# Nanobody variants against a bacterial CN hydrolase domain-containing protein

The target is a CN hydrolase domain-containing protein from bacteria.

Target sequence: MKTIKVGAAILNQTPLDWDGNRARIEKVLVEARTQGVSVLCLPEMCICGYGCEDAFLSPGLQETSLAVLAELLPQTRGMVATFGLPILFRNALFNTVCVVVDSQIERFVAKRFLAGDGLHY

Starting nanobody, numbered sequentially rather than by an antibody scheme: EVQLLESGGGEVQPGGSLRLSCAASGFTFSDSIMHWYRQAPGKQREWVSTIFDDGSPIYAESVKGRFTISRDNAKNTLYLQMSSLRAEDTAVYYCARLDLSYSDELVWGQGTLVTVKP

Predicted complex (target, then binder):
């Protein structure tokens, strides 16, 4: 029987605190690697922080979320990590999970709409 | 029906450049999320770059600074400009389309071969 170590992180992310949110994620990635975690699940919306609904149409939210994701990709070397982030697609905000395998984006998976102003479908 | 057709592959010397194209049909290209992936012989397919519907790009670390993803919405065409090519860039390159509204499943093209001579 093969076993793998799975970790789940709890983070106190601050809405739109890009540097702080990134630093807390980086610390967890280092800790997971040190403990030999093979699959690390990070929280929903961990990149931008919870409570970003008011900012979901703000200029630069998507661009900054993606820039932070790109900075984090190399730090997933040797493991699978999932990152929560908002993606605006066809004028609807999606609560997505980016699955990253060994520094490579494998896929984005939509969990559901983050309907803030009338259910964007 | 969604269709993606890659072109522009070929043989090139190390340090050379190529531009790949992906002709798209069967969906509204201008609001799509598009990817490039590649698969070297005997290896798993790996992500290269993504361009979002607002034109924002993201790149794999191995190609950042050397590859540029772009789109021409008037021609329904996705591009990958490759420069400073290395032997490890040899692969079949695929474009892919993501539709978050209905499925997380990617729709793939047929691929175009890029060979960088050792």
């Amino acid at each position: 029987m093969k076993t793998i170590k799975v970790g789940a992180a709890i983070l106190n992310q601050t809405p739109l605190d890009w540097d702080g949110n990134r630093a807390r994620i980086e610390k967890v990635l280092v800790e997971a690697r040190t403990q030999g975690v093979s699959v690390l699940c990070l929280p929903e919306m961990c990149i931008c922080g919870y409570g970003c609904e008011d900012a979901f149409l703000s200029p630069g939210l998507q661009e900054t979320s993606l820039a932070v994701l790109a900075e984090l990709l190399p730090q997933t070397r040797g493991m699978v990590a999932t990152f929560g982030l908002p993606i605006l697609f066809r004028n609807a905000l999606f609560n997505t999970v980016c699955v990253v395998v060994d520094s490579q984006i494998e896929r984005f998976v939509a969990k559901r709409f983050l309907a803030g102003d009338g259910l964007h479908y | 029906e969604v269709q993606l057709l890659e072109s522009g592959g070929g043989e090139v010397q190390p340090g050379g450049s190529l531009r790949l194209s992906c002709a798209a049909s069967g969906f509204t290209f201008s609001d799509s999320i598009m990817h490039w992936y590649r698969q070297a012989p005997g290896k798993q397919r790996e992500w290269v770059s993504t361009i979002f519907d607002d034109g924002s790009p993201i790149y794999a670390e191995s190609v950042k600074g050397r590859f540029t993803i772009s789109r021409d919405n008037a021609k329904n065409t996705l591009y990958l400009q490759m420069s400073s090519l290395r032997a490890e860039d040899t692969a079949v390159y695929y474009c892919a389309r993501l539709d978050l509204s209905y499925s997380d499943e990617l729709v793939w093209g047929q691929g175009t071969l890029v060979t960088v001579k050792p």

All structures and effects on binding are computed rather than measured, and reflect how a structure prediction model judges the interface.

## L98Q

The first candidate replaces the nanobody's Leu98, which rests against target Phe108 from CDR3, with glutamine. Predicted affinity rises over that of the starting design, and the change is carried forward.

Gln98 forms a hydrogen bond to the backbone of Phe108. Binder Asp31 also gains a backbone hydrogen bond to target Arg90, and binder Leu106 meets target Arg107. The amide probably helps by satisfying a polar backbone group, which leucine cannot do.

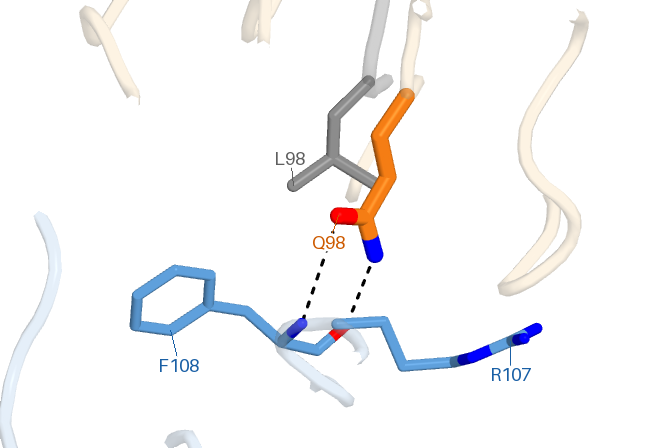
L98Q beside target Arg107 and Phe108, with the old side chain gray, the new one orange and target residues blue. The close-ups each come from a single predicted structure, whose polar contacts are dashed; some don't hold up in repeat predictions, and the text doesn't count them.

## Y102E

Tyr102 in CDR3, which only grazes target Arg90 and Arg112, becomes glutamate. Computed binding is about level with the best design so far, so tyrosine stays.

Glu102 finds no lasting partner, and binder Ile58 and Leu106 lose contact with target Ile105 and Arg107, respectively. Simply placing an acid near arginines is apparently not enough to form a salt bridge.

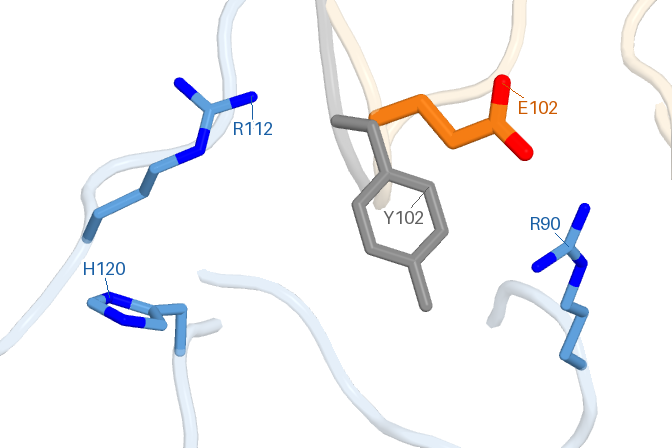
Y102E with target Arg90, Arg112 and His120.

## I58D

In CDR2, Ile58 lies against target Leu69, Ala70 and Ile105, and this candidate substitutes aspartate. It comes out far behind in the prediction and is dropped.

The variant cannot be placed reliably on the target, so its contacts are unknown. A likely explanation is that aspartate removes hydrophobic contact and brings a charge to a nonpolar patch, where nothing compensates for its loss of water.

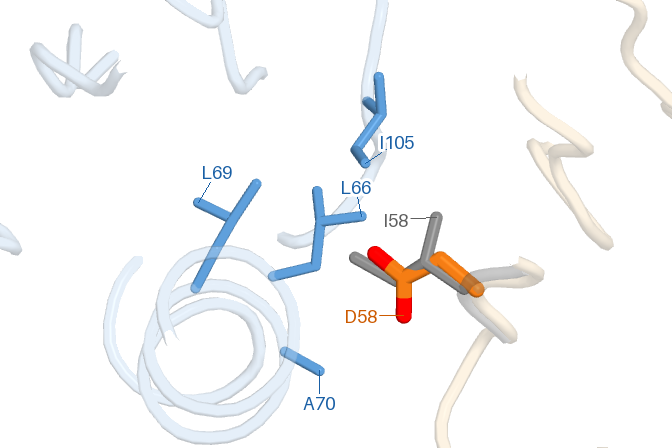
I58D laid onto the earlier design's pose, with target Leu66, Leu69, Ala70 and Ile105.

## D53V

Valine replaces CDR2 Asp53, which touches target Phe89 and hydrogen-bonds to the backbone of target Arg90. Predicted affinity hardly moves, and the change is not kept.

Val53 still meets Phe89 but cannot make the hydrogen bond, and binder Asp31 loses its own bond to Arg90. A more hydrophobic neighbor for Phe89 may offset these losses.

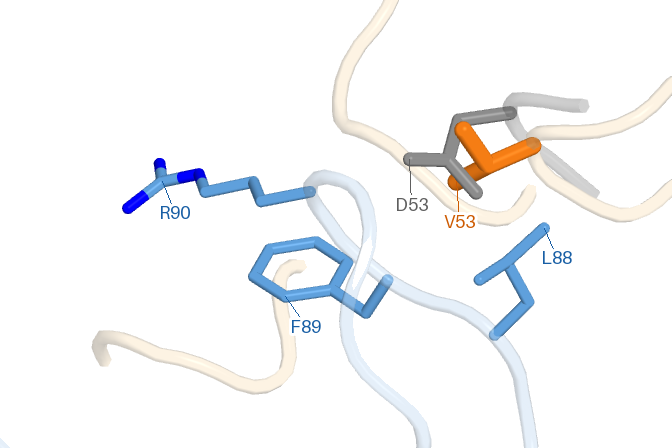
D53V with target Leu88, Phe89 and Arg90.

## L106W

Leu106 in CDR3 leans on target Arg107 and is enlarged here to tryptophan. The prediction is essentially a tie, leaving leucine in place.

Trp106 contacts the same arginine, while binder Asp104 trades its backbone hydrogen bond to that residue for a salt bridge. The larger ring reaches no new partner, which may be why it adds nothing.

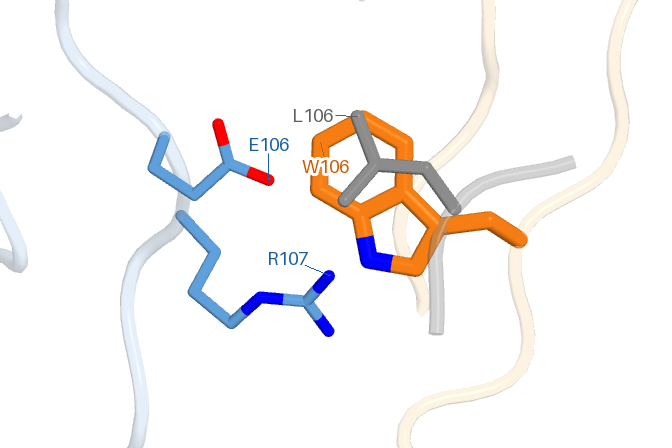
L106W with target Glu106 and Arg107.

## S32Y

This candidate puts tyrosine in place of Ser32, a CDR1 residue in marginal contact with target Phe89. Computed binding goes up, and the best design so far now carries L98Q and S32Y.

Tyr32 only brushes target Phe89 and Arg90. Elsewhere, binder Gln98 settles against target Phe108, and binder Arg97 no longer sits close to the similarly charged Arg90. The benefit may therefore be indirect, with the ring adjusting neighboring loops and easing repulsion.

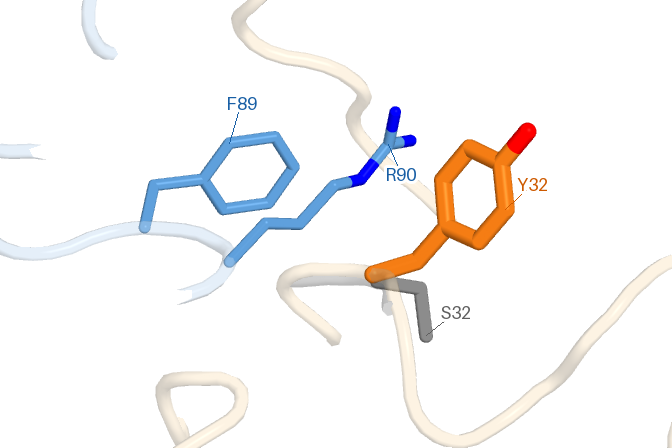
S32Y with target Phe89 and Arg90.

## I33F

The adjacent binder residue, Ile33, sits against target Phe89 and is changed to phenylalanine. Predicted affinity falls, so isoleucine is retained.

Phe33 reaches target Ile87 and Phe108 as well as Phe89, so the contacts alone do not explain the decline. The ring may crowd a surface that other binder residues already cover.

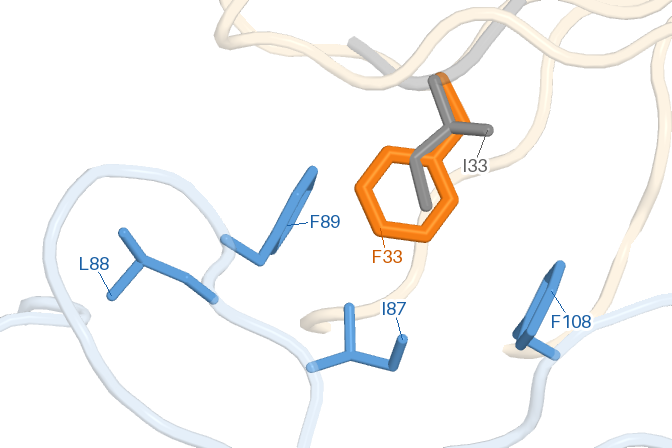
I33F with target Ile87, Leu88, Phe89 and Phe108.

## D104Y

Asp104 in CDR3 touches target Arg107 and Val109, and its backbone hydrogen-bonds to the arginine. With tyrosine here, computed binding stays about the same, and the change is set aside.

Tyr104 preserves the backbone bond and the Val109 contact, and adds a hydrogen bond to the backbone of target Ala110. Binder Ser101 also bonds to target Arg90. Lost packing against Arg107 may cancel these gains.

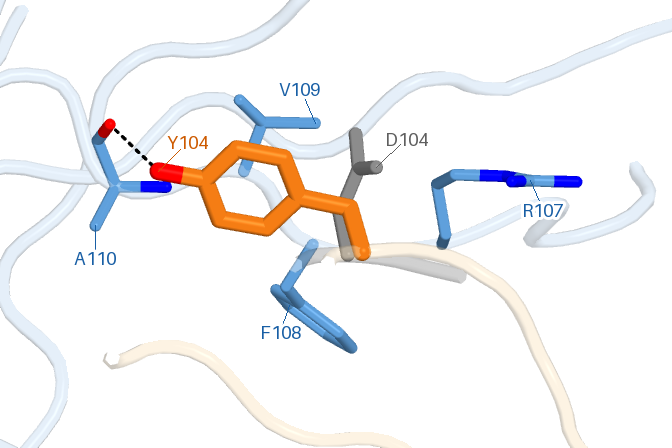
D104Y with target Arg107, Phe108, Val109 and Ala110.

## L100W

Leu100 in CDR3 nestles among target Ile87, Phe89, Phe94, Thr96, Phe108, Val109 and Ala110. Exchanging it for tryptophan sends computed binding sharply down, and leucine stays.

Trp100 misses Phe94 and Val109, and binder Ile33 parts from Phe89. The salt bridge to target Arg90 passes from binder Asp99 to Asp31, which loses its backbone hydrogen bond. The indole is probably too bulky for this largely hydrophobic pocket and displaces its neighbors.

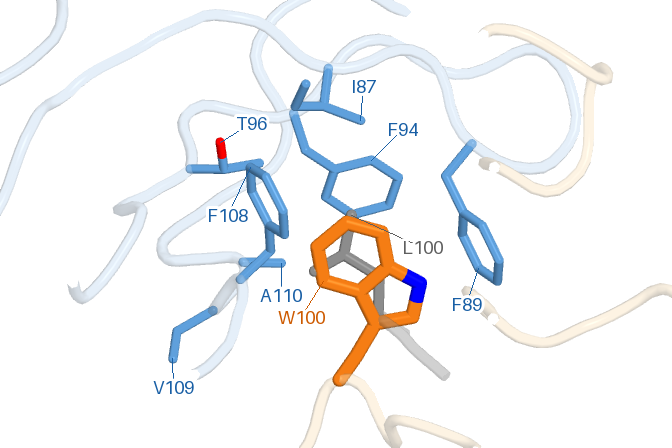
L100W with target residues including Ile87, Phe89, Phe94 and Phe108.

## Y32F

Phenylalanine removes the hydroxyl from binder Tyr32, at the fringe of target Phe89 and Arg90. The candidate draws level in the prediction, so Tyr32 remains.

Phe32 makes the same faint contacts. This suggests that the advantage over serine comes from the ring and does not need the hydroxyl.

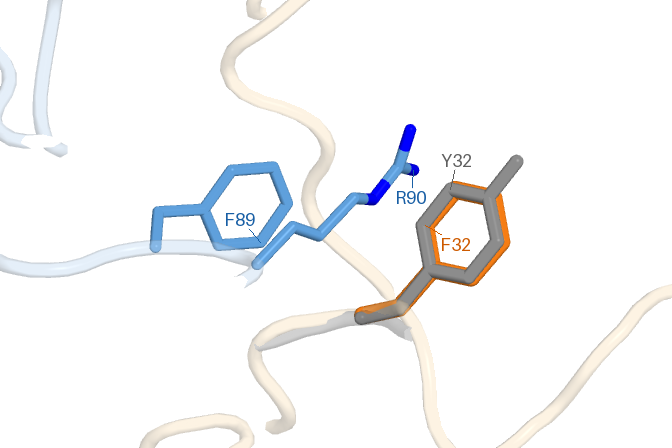
Y32F with target Phe89 and Arg90.

## D54N

Asp54 in CDR2, a hydrogen-bond partner of target Gln62, becomes asparagine. Predicted affinity is little changed, and aspartate is kept.

Asn54 has only a glancing contact with Gln62, implying that neither the bond nor the charge contributes much on balance.

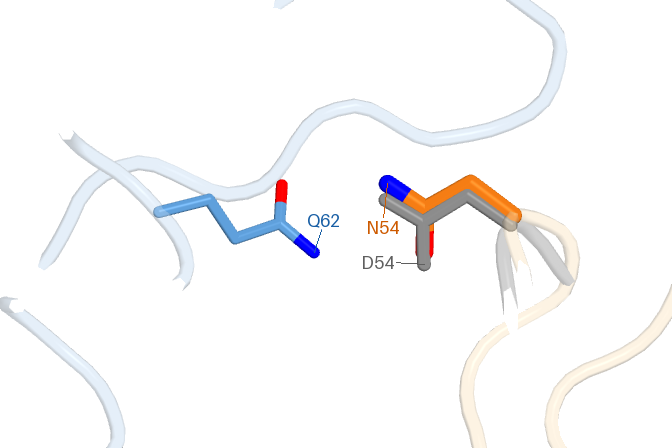
D54N with target Gln62.

## L100I

Isoleucine takes the place of binder Leu100, in the pocket lined by target Ile87, Phe89, Phe94 and Phe108. Computed binding holds steady, and the change is not adopted.

Ile100 keeps the three phenylalanines and target Ala110 as partners, adding a backbone-to-backbone hydrogen bond with the alanine. It loses target Ile87, Thr96 and Val109. The pocket seems to tolerate different branching in an aliphatic side chain of the same size.

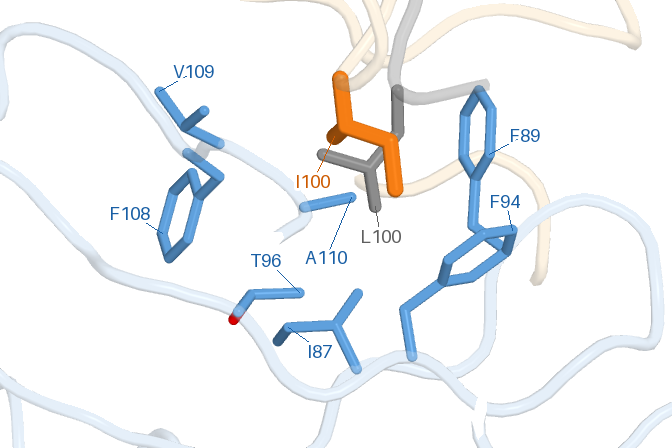
L100I with target residues including Phe89, Phe94, Phe108 and Ala110.

## D104T

Binder Asp104, which lies along target Arg107 and Val109, is now changed to threonine. The prediction shows no clear difference, so aspartate stays.

Thr104 retains only the backbone hydrogen bond to Arg107. Aspartate, tyrosine and threonine all make this bond, which may explain why the side chain matters so little.

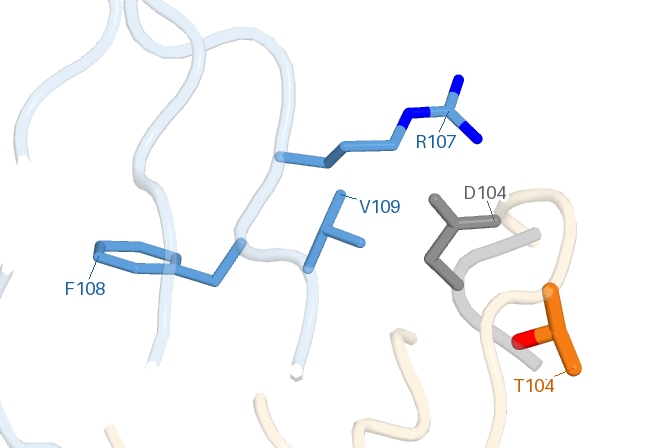
D104T with target Arg107, Phe108 and Val109.

## L100Y

This candidate substitutes tyrosine for binder Leu100, amid target Phe89, Phe94, Phe108 and their neighbors. It comes out behind the best design so far in the prediction and is discarded.

Tyr100 keeps most pocket contacts, hydrogen-bonds to target Thr96 and pairs its backbone with that of target Ala110. As with tryptophan, however, the salt bridge to target Arg90 shifts from binder Asp99 to Asp31. An aromatic ring here probably distorts CDR3 at a cost the new bonds do not repay.

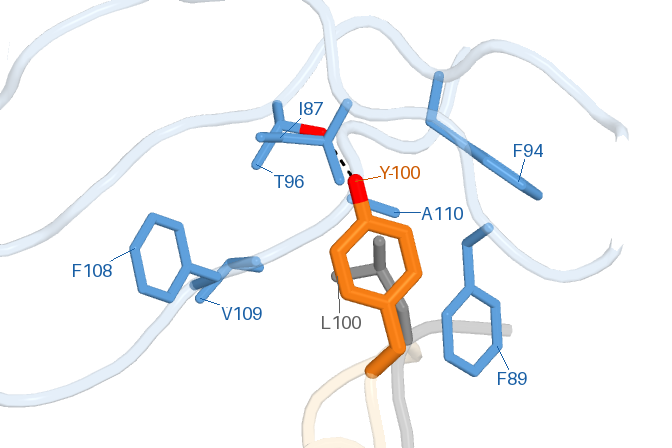
L100Y with target residues including Phe89, Thr96, Phe108 and Ala110.

## E105Q

Glu105 in CDR3 skims target Arg107, and glutamine removes its charge. Predicted affinity is much the same, and the change is left out.

Gln105 has no persistent target contact, and binder Asp104 loses touch with target Val109. Position 105 appears too peripheral for its charge to count.

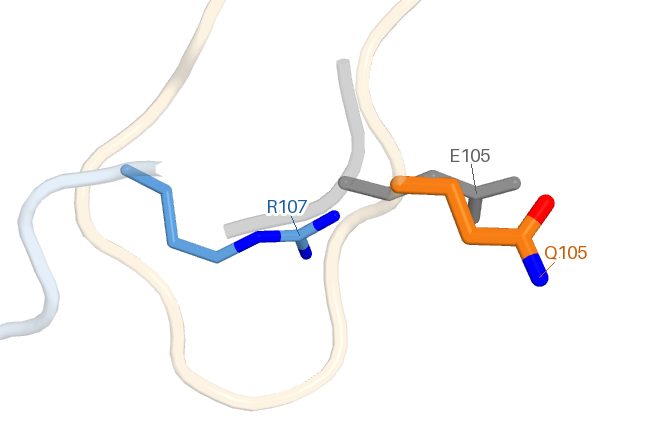
E105Q with target Arg107.

## Q98F

Binder Gln98 rests against target Phe108 and hydrogen-bonds to its backbone. When it becomes phenylalanine, predicted affinity falls steeply, so glutamine is retained.

Phe98 still touches Phe108 but cannot form the bond. Among other losses, binder Tyr37 gives up its hydrogen bond to the backbone of target Glu106. With both leucine and phenylalanine trailing glutamine, this site seems to need a polar partner, and the ring's bulk may add to the penalty.

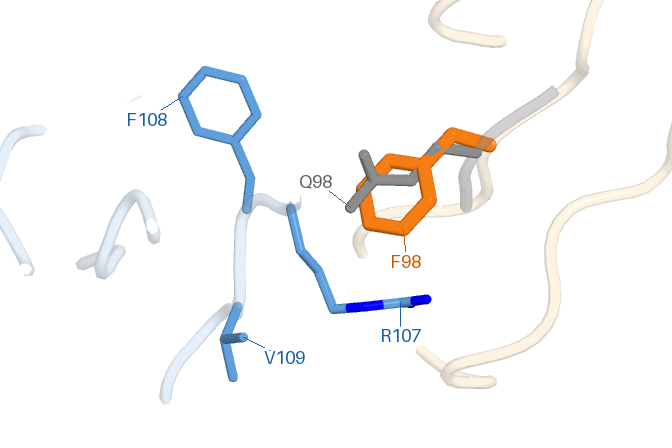
Q98F with target Arg107, Phe108 and Val109.

## P57I

Pro57 in CDR2, which has no regular contact with the target, is replaced by isoleucine. The candidate comes out ahead in the prediction, and P57I joins L98Q and S32Y.

Ile57 scarcely reaches target Leu66, but binder Ser56 now hydrogen-bonds to target Gln62 and touches target Glu63. Removing proline's backbone constraint may let the loop settle against this helix, even though binder Asp54 ends up near the negative charge of Glu63.

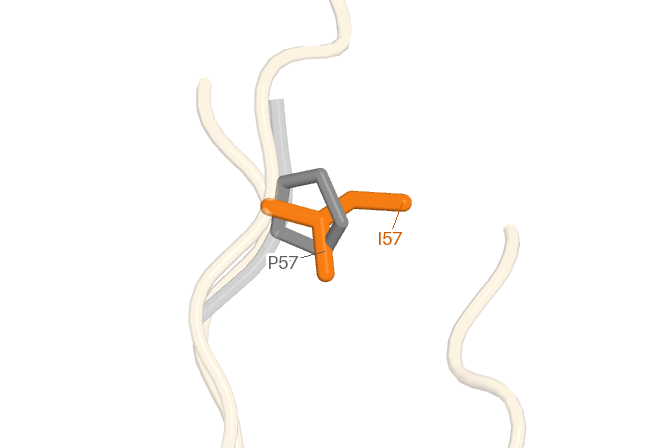
P57I, with no target residue close enough to be drawn.

## L106P

Proline replaces binder Leu106, which lies against target Arg107. Computed binding is largely unaffected, and leucine stays.

Pro106 nearly loses the arginine. Small contacts shift elsewhere: for example, binder Asp99 meets target Phe89, while binder Gln98 stops packing against target Phe108. The gains and losses plausibly balance.

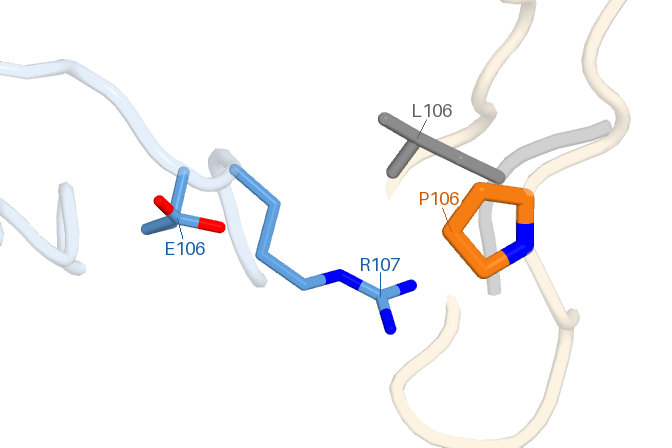
L106P with target Glu106 and Arg107.

## L98Q, S32Y and P57I together

The best design overall carries these three changes and comes out far ahead of the starting nanobody in the prediction, with a confidently modelled interface.

Final sequence: EVQLLESGGGEVQPGGSLRLSCAASGFTFSDYIMHWYRQAPGKQREWVSTIFDDGSIIYAESVKGRFTISRDNAKNTLYLQMSSLRAEDTAVYYCARQDLSYSDELVWGQGTLVTVKP

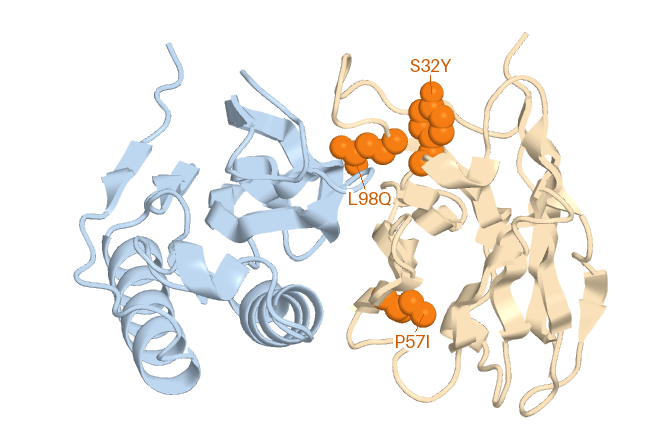
The whole final complex, with the target pale blue, the binder pale orange and the side chains changed by S32Y, P57I and L98Q as orange spheres.

## What the target wants from a binder

The predictions favor aliphatic side chains on two hydrophobic surfaces. Binder Leu100 (or isoleucine), Ile33 and the untested aromatic Phe52 cover the target strands around Ile87, Phe89 and Phe108. Binder Ile58 covers the target helix at Leu66, Leu69 and Ala70, with framework Trp47, also untested, reaching target Leu73.

Along the target backbone from Ile105 to Phe108, the predictions favor hydrogen-bond partners, notably glutamine at binder position 98, accompanied by framework Tyr37. Target Arg90 is held by binder Asp31, Asp53 and Asp99, although Asp53 can give way to valine. An aromatic residue at binder position 32 and isoleucine rather than proline at 57 raise computed binding, probably by shaping the loops.

The changes tried at binder positions 54, 102, 104, 105 and 106 make little predicted difference. The ones to avoid are aspartate at 58 and aromatic rings at 33, 98 or 100, which lower predicted affinity even where they make new contacts.